# Nanobody variants against a streptococcal RelE/StbE toxin

The target was a Streptococcus addiction module toxin of the RelE/StbE family: MDYKIIYYTGALETLVEIKECIINNFKSETSAKKVVDNIMQKISALEIFPEVGFDADERFGKTLDKRHKTRGLTIEKDYIALYFVNDEKKEVIITHIVSTRSDYVKLFK

The starting nanobody, numbered sequentially along its chain, was: EVQLLESGGGEVQPGGSLRLSCAASGFTFRLSVLSWYRQAPGKQREWVSVIYAFDITKYAESVKGRFTISRDNAKNTLYLQMSSLRAEDTAVYYCAKPEPYTTGVRVEDYDYWGQGTLVTVKP

Modelled complex:
Amino acid sequence: MDYKIIYYTGALETLVEIKECIINNFKSETSAKKVVDNIMQKISALEIFPEVGFDADERFGKTLDKRHKTRGLTIEKDYIALYFVNDEKKEVIITHIVSTRSDYVKLFK
Amino acid sequence: EVQLLESGGGEVQPGGSLRLSCAASGFTFRLSVLSWYRQAPGKQREWVSVIYAFDITKYAESVKGRFTISRDNAKNTLYLQMSSLRAEDTAVYYCAKPEPYTTGVRVEDYDYWGQGTLVTVKP
């Protein structure tokens, strides 16, 4: 049974920001769309393999969210999708999309 | 208040074409997932097509190659272009939106529904 993907609004807004940043820097809507499509395509693999992501708490050395086990999916070498799994409802919930180039650990205090 | 209002239904000959519209308000349209569903008399609602953010689309096997989902973010309007219509396409067509944003296409994944618009393909 496949899982469904749910995006938090903030994660969707980050995808818009990524698209706009690429458009502004490279003046190419085609390139921006390809990057966002690739991110979402890689995330869609979680529909079949929801637990493939790394344990984010272990990787970052702290509990990121006490309410659930946070996992991370590295997308290429540029982005990480942070998510958790609700096995009861068969849901994968994408909470954050972060750039590997940013100090994203600061988001979790 | 999410509002969805379908239009464009009518009678059409087999092999004909029709474009359905769904006017939407009350949410960020460009970031939404939207689907078309249909319900023939005496049958359960059947998923037809979905459009995700960034215009990623999927179709039910029964309509692939004949139907095209699209949207106009400037007009907050979802479309279904139907061509090569057949008698089995006769149904009430609904646009629908889930809350929150989900990739699921089951009826229970969808929270908001329009009133529907009737498409009749004459025998």

All structures and outcomes here were predicted by computer rather than measured.

Step 1. The replacement F54Y, in the nanobody's CDR2 loop, was predicted to destabilize the complex relative to the starting design. It added a hydroxyl to an aromatic ring, but neither version could be placed reliably on the toxin, so no contact explained the result. The starting design remained the current lead.

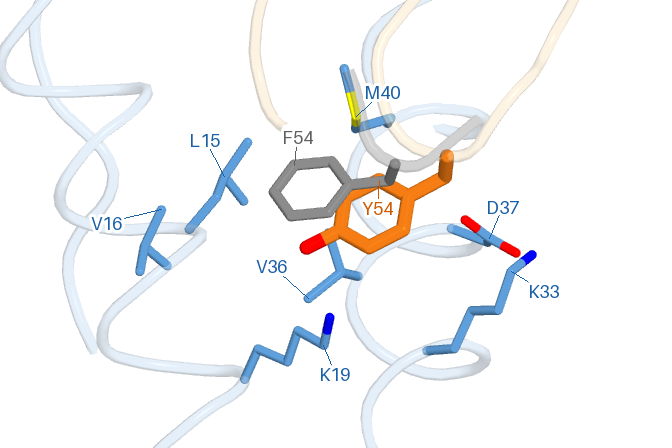
The F54Y site near target Leu15, Val36 and Met40, with the old side chain in gray, the new one in orange and target residues in blue. Dashes in these pictures mark polar contacts in a single prediction; the text counts only contacts that most of the models share.

Step 2. Made together in CDR3, Y101F and G104H were predicted to destabilize the complex. One removed a hydroxyl, and the other put a ring where glycine had no side chain. With no dependable binding arrangement and two simultaneous changes, the cause stayed open, and the pair was dropped.

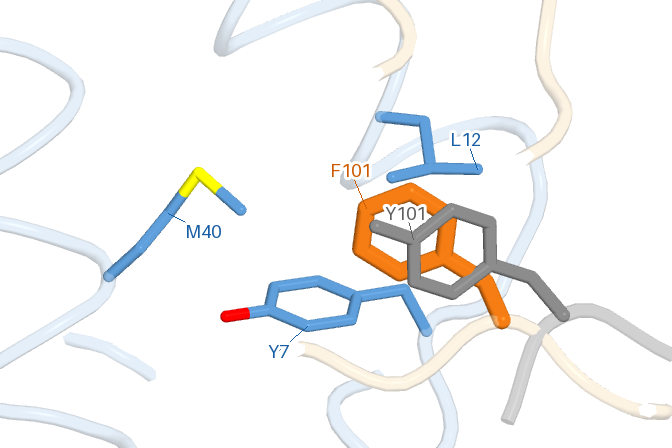
Y101F beside target Tyr7, Leu12 and Met40.

Step 3. Pairing F54W in CDR2 with D109Q in CDR3 lowered the predicted stability of the complex. The variant had a larger ring and one fewer negative charge, but its position on the toxin was too uncertain to show which mattered. Neither replacement was kept.

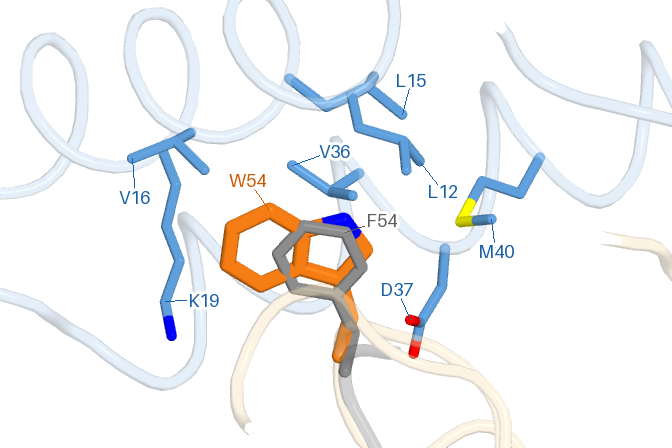
F54W among target residues including Leu15, Val16, Val36 and Met40.

Step 4. T102I, in CDR3, left predicted stability about the same. Isoleucine preserved threonine's branching near the backbone while giving up its hydroxyl. The nanobody still had no well-defined place on the toxin, and the current lead stood.

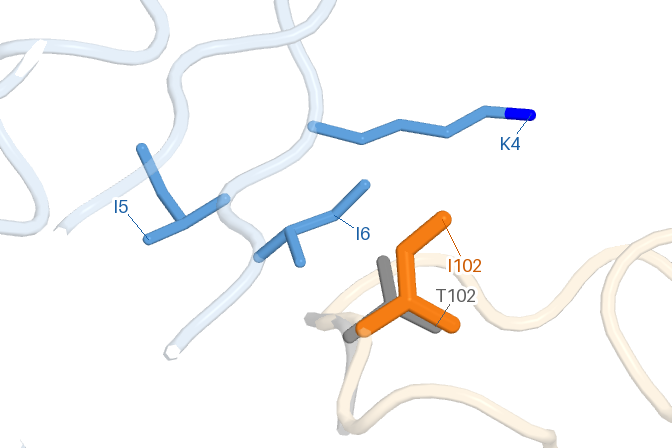
T102I alongside target Lys4, Ile5 and Ile6.

Step 5. One residue further along, T103V was predicted to destabilize the complex and was set aside. Valine has nearly the shape of threonine, with a methyl in place of the hydroxyl. That hinted at a role for the hydroxyl, although neither model was reliable enough to identify a partner for it.

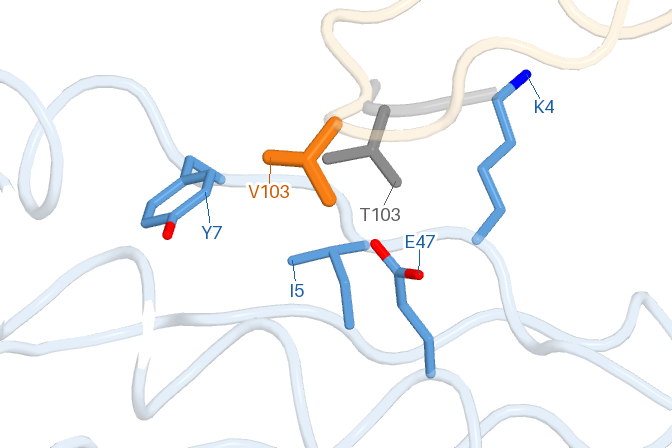
T103V with target Lys4, Ile5, Tyr7 and Glu47.

Step 6. The CDR3 replacement G104S was predicted to stabilize the complex greatly, and this variant became the current lead. The nanobody now took up a well-defined position, with CDR3 along the target strand running from Lys4 to Tyr7 and CDR2 against the toxin's helices. The new serine only grazed target Lys4, too little contact to explain so large a gain. Because serine allows fewer backbone shapes than glycine, it may have helped hold the loop in a form that could pair with the strand.

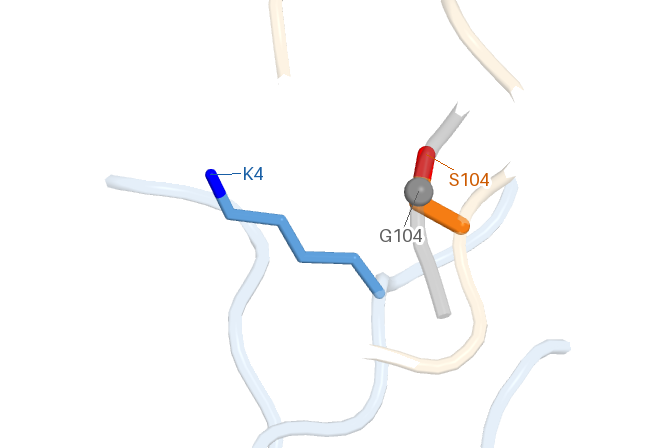
G104S next to target Lys4.

Step 7. With Ser104 now in the nanobody, T103F was predicted to destabilize the complex severely. Binder Thr103 had rested against target Ile5 and shared a hydrogen bond with it between their backbones. With phenylalanine there, the nanobody could no longer be placed reliably. A bulky ring probably fitted poorly where the chains ran so close, and threonine was retained.

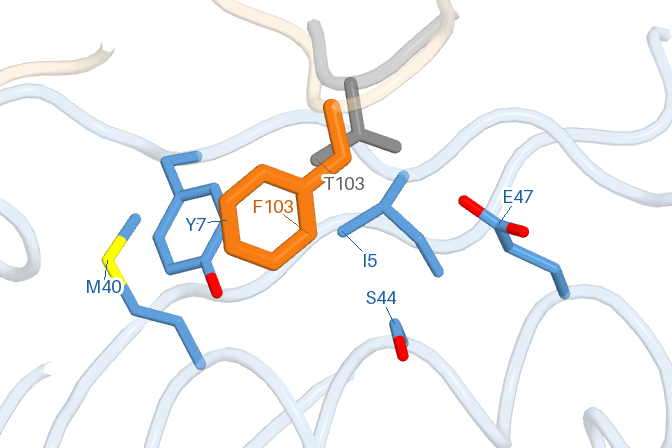
T103F near target Ile5, Tyr7, Met40, Ser44 and Glu47.

Step 8. The CDR3 pair P100G and T102V gave a complex predicted to be less stable than the current lead's. Binder Pro100 had leaned on target Ile6, whereas glycine made no lasting contact. Binder Thr102 had formed a hydrogen bond to the backbone of target Ile5, while valine, lacking a hydroxyl, lay against target Lys4 instead. Lost packing, a looser loop or the missing bond could each have contributed, and both replacements were discarded.

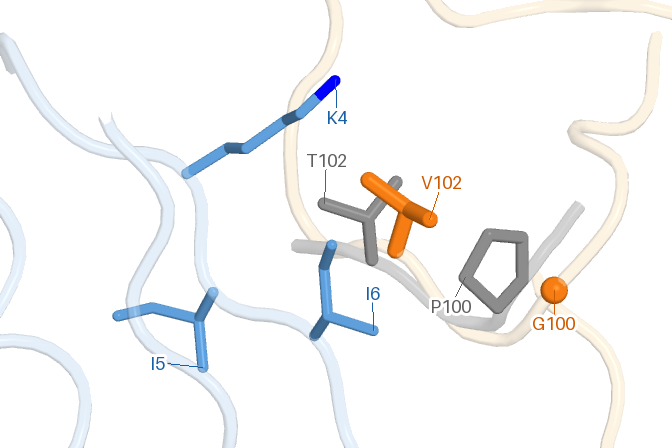
P100G and T102V along target Lys4, Ile5 and Ile6.

Step 9. In CDR2, I56W made little difference to predicted stability and was not adopted. The isoleucine had touched target Asp37 and Met40, while tryptophan found no consistent partner. Giving up those contacts at no clear cost suggested that this position contributed little to holding the complex together.

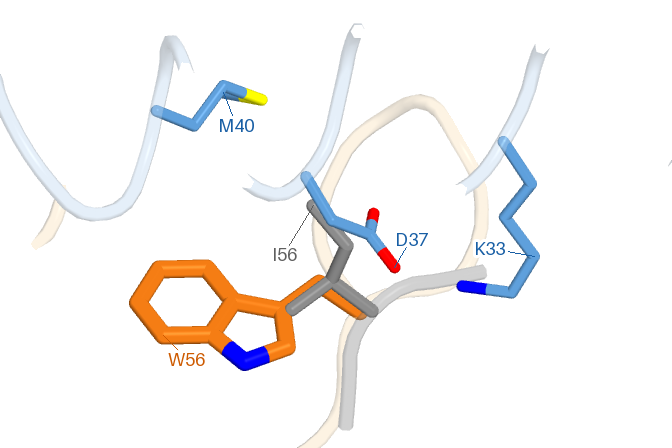
I56W with target Lys33, Asp37 and Met40.

Step 10. A large predicted destabilization followed L31N in CDR1. The leucine had only brushed target Leu12, Glu13 and Val16, yet with asparagine the nanobody lost its defined placement. Such light contacts did not readily explain the size of the effect. Leucine may have sheltered a partly nonpolar surface or supported the loop's shape, and it stayed in the current lead.

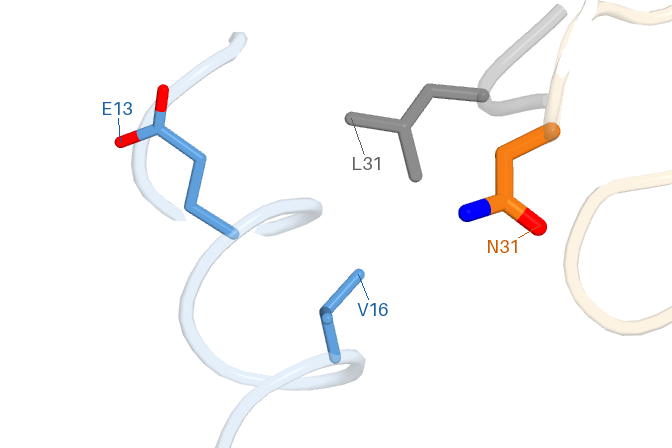
L31N beside target Glu13 and Val16.

Step 11. Together, P100R and Y101F in CDR3 were predicted to stabilize the complex, and both were carried forward. Binder Arg100 preserved proline's contact with target Ile6 and added a salt bridge to target Glu91, although it also came near the positive charge of target Lys4. Binder Phe101 did what tyrosine had done, lying against target Tyr7 and Leu12 and hydrogen bonding to Tyr7 through the backbones. Elsewhere, binder Asp55 gained a salt bridge to target Lys19 and binder Thr102 met target Lys4, while binder Ile56 left target Met40 and binder Thr103 lost its backbone bond to target Ile5. The new charge pairs plausibly outweighed the losses, but this step alone could not divide the credit between the replacements.

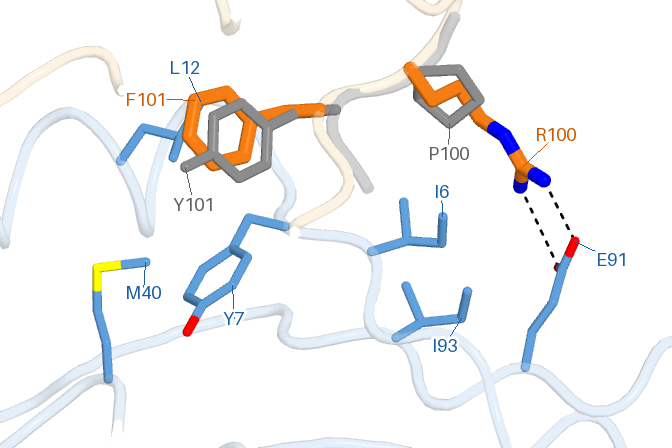
P100R and Y101F among target residues including Ile6, Tyr7, Leu12 and Glu91.

Step 12. F101G was predicted to destabilize the complex sharply and was rejected. The phenylalanine had nestled against target Tyr7 and Leu12 while bonding to the backbone of Tyr7, and without it no reliable arrangement emerged. Glycine can make the same backbone bond in principle, so the ring's packing, or the restraint a side chain places on the loop, was probably what went missing.

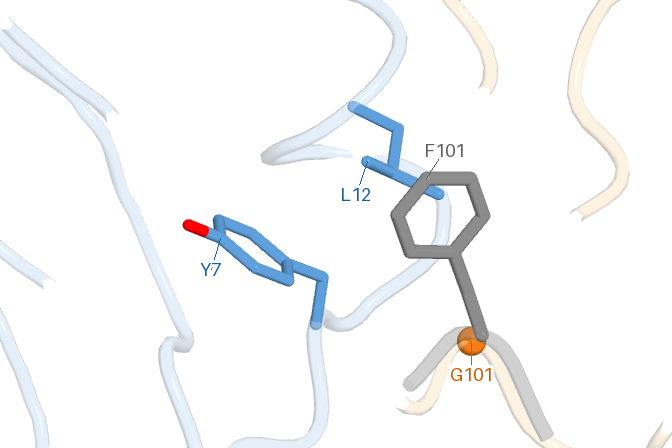
F101G next to target Tyr7 and Leu12.

Step 13. Combining Y52M and F54L in CDR2 was predicted to destabilize the complex. Binder Tyr52 had pressed against target Met40, which methionine scarcely reached. Binder Phe54 had contacted target Leu15, Val36 and Met40, with a hydrogen bond from its backbone to target Lys19. Leucine lay against target Leu15, Val16, Lys19 and Val36, but lacked that bond and the Met40 contact. The salt bridge from binder Asp55 to target Lys19 also disappeared, as did the packing of binder Thr103 on target Tyr7. New contacts from binder Phe101 to target Met40 and binder Ser104 to target Lys4 apparently did not compensate. Neither replacement could be blamed alone, and neither was kept.

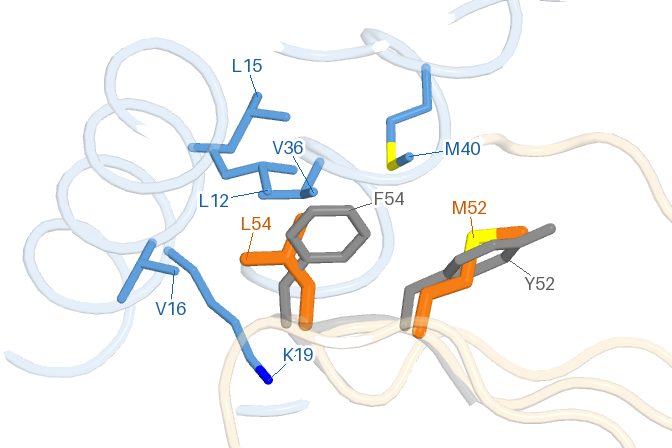
Y52M and F54L near target Leu15, Val16, Lys19, Val36 and Met40.

Step 14. With T103Y and R106D in CDR3, the predicted stability of the complex fell steeply. Binder Thr103 had sat against target Tyr7, whereas tyrosine reached target Met40 and hydrogen bonded to target Asp37. Binder Arg106 had skimmed target Lys4, and aspartate made no persistent contact. That lysine also lost its contact with binder Thr102 and its proximity to the like charge of binder Arg100. The ring may have pulled the loop out of its preferred fit, though the charge reversal could also have mattered. The current lead was unchanged.

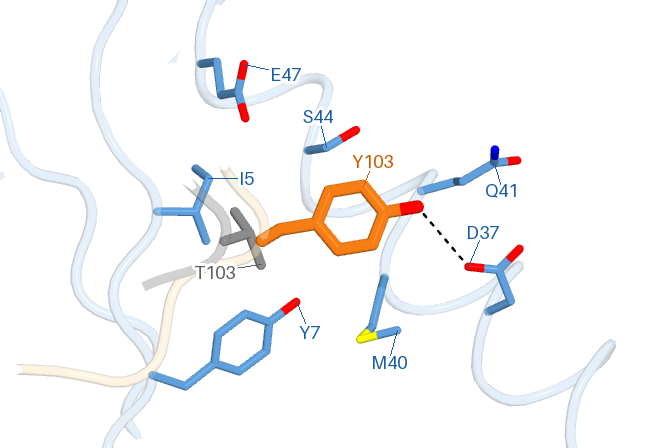
T103Y with target residues including Tyr7, Asp37 and Met40.

Step 15. F54V was predicted to stabilize the complex and joined the current lead. Like phenylalanine, valine touched target Leu15 and Val36 and bonded through its backbone to target Lys19, but it traded target Met40 for Val16. In CDR3, binder Thr103 regained its backbone bond to target Ile5, and binder Ser104 settled against target Lys4. A compact nonpolar side chain may have suited this greasy helical patch while letting CDR3 sit better on the strand.

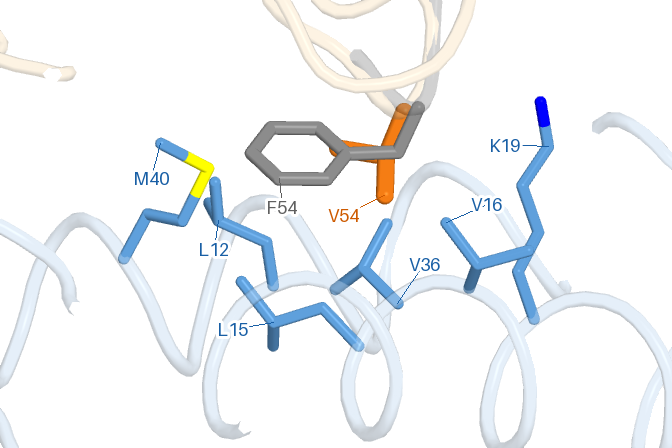
F54V among target Leu12, Leu15, Val16, Lys19, Val36 and Met40.

Step 16. Restoring tyrosine with F101Y had no appreciable effect on predicted stability, so phenylalanine stayed. Both residues contacted target Tyr7 and Leu12 and made the same backbone bond, while binder Ile56 picked up a contact with target Met40. The hydroxyl thus seemed dispensable. This pointed to P100R as the likelier source of the gain in step 11, although binder position 54 had changed in the meantime.

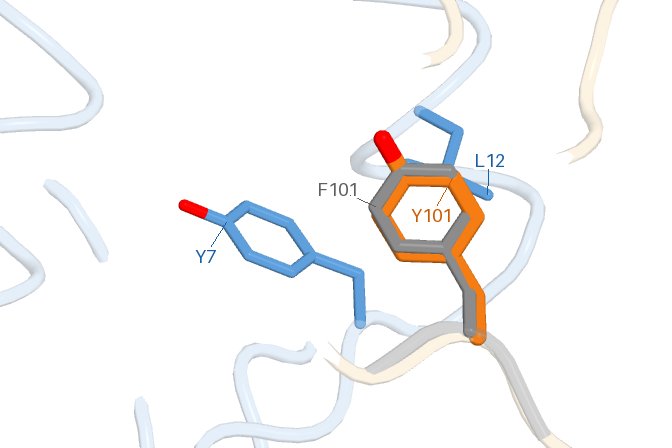
F101Y beside target Tyr7 and Leu12.

Step 17. The neighboring replacements T103F and S104E were predicted to destabilize the complex heavily and were dropped. Binder Thr103 had bonded to the backbone of target Ile5 and touched target Tyr7, with binder Ser104 against target Lys4. The variant had no trustworthy placement. Glutamate might have attracted that lysine, but its own effect could not be read, since T103F alone had been very costly in step 7.

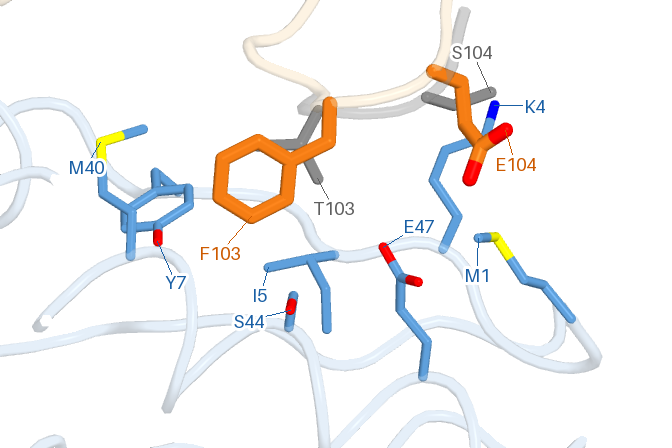
T103F and S104E near target residues including Lys4, Ile5, Tyr7 and Glu47.

Step 18. I56R was predicted to leave the complex about as stable as before, and the current lead was retained. The isoleucine had lain against target Lys33, Val36 and Asp37. Arginine stretched across target Asp37, Met40 and Gln41, hydrogen bonding to Gln41 and to the backbone of Asp37, and binder Asp55 no longer sat near the like charge of target Glu29. The cost of ordering a long, charged side chain and stripping away its water may have offset these gains.

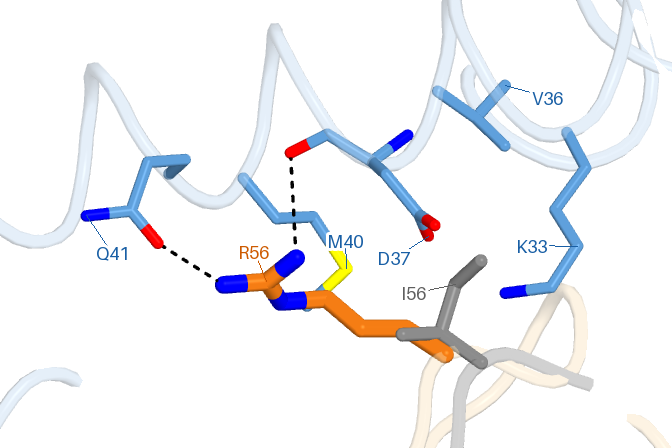
I56R with target Lys33, Val36, Asp37, Met40 and Gln41.

The best design overall came from step 15. It carried F54V, P100R, Y101F and G104S, and was predicted to form a far more stable complex than the starting nanobody, with a confidently modelled interface.

Its sequence was: EVQLLESGGGEVQPGGSLRLSCAASGFTFRLSVLSWYRQAPGKQREWVSVIYAVDITKYAESVKGRFTISRDNAKNTLYLQMSSLRAEDTAVYYCAKPERFTTSVRVEDYDYWGQGTLVTVKP

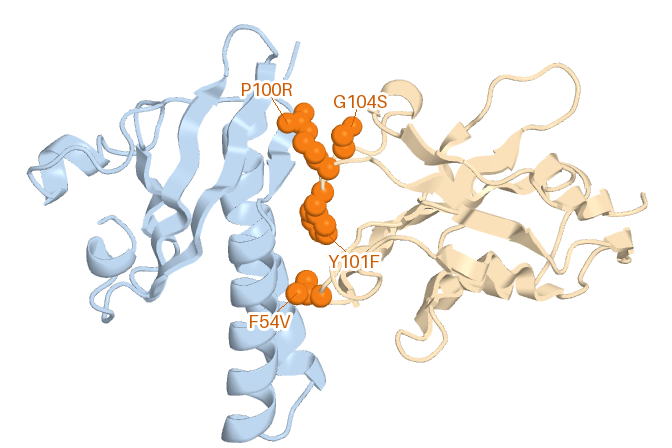
The whole final complex, with the target in pale blue, the nanobody in pale orange and the side chains that differ from the start as orange spheres.

The predictions favored a binder whose CDR3 paired backbone to backbone with the toxin's strand at Ile5 and Tyr7. On the nanobody, that meant an aromatic ring at 101, either phenylalanine or tyrosine, along with threonine at 103 and serine rather than glycine at 104. Arginine appeared useful at binder position 100, where it could both touch target Ile6 and pair with target Glu91. The best design also kept a hydrogen bond from binder Thr102 to the strand, and salt bridges from binder Asp55 and Asp109 to target Lys19 and Lys4 respectively, although their separate value was not established.

Against the toxin's helices, the predictions favored a compact, nonpolar valine at binder position 54 and leucine over asparagine at 31, with binder Tyr52 retained against target Met40. Binder position 56 tolerated very different side chains without benefit. The changes to avoid in the nanobody, by these predictions, were an aromatic ring at 103, glycine at 101 and asparagine at 31, and, on weaker evidence, valine at 103 or a side chain larger than phenylalanine at 54.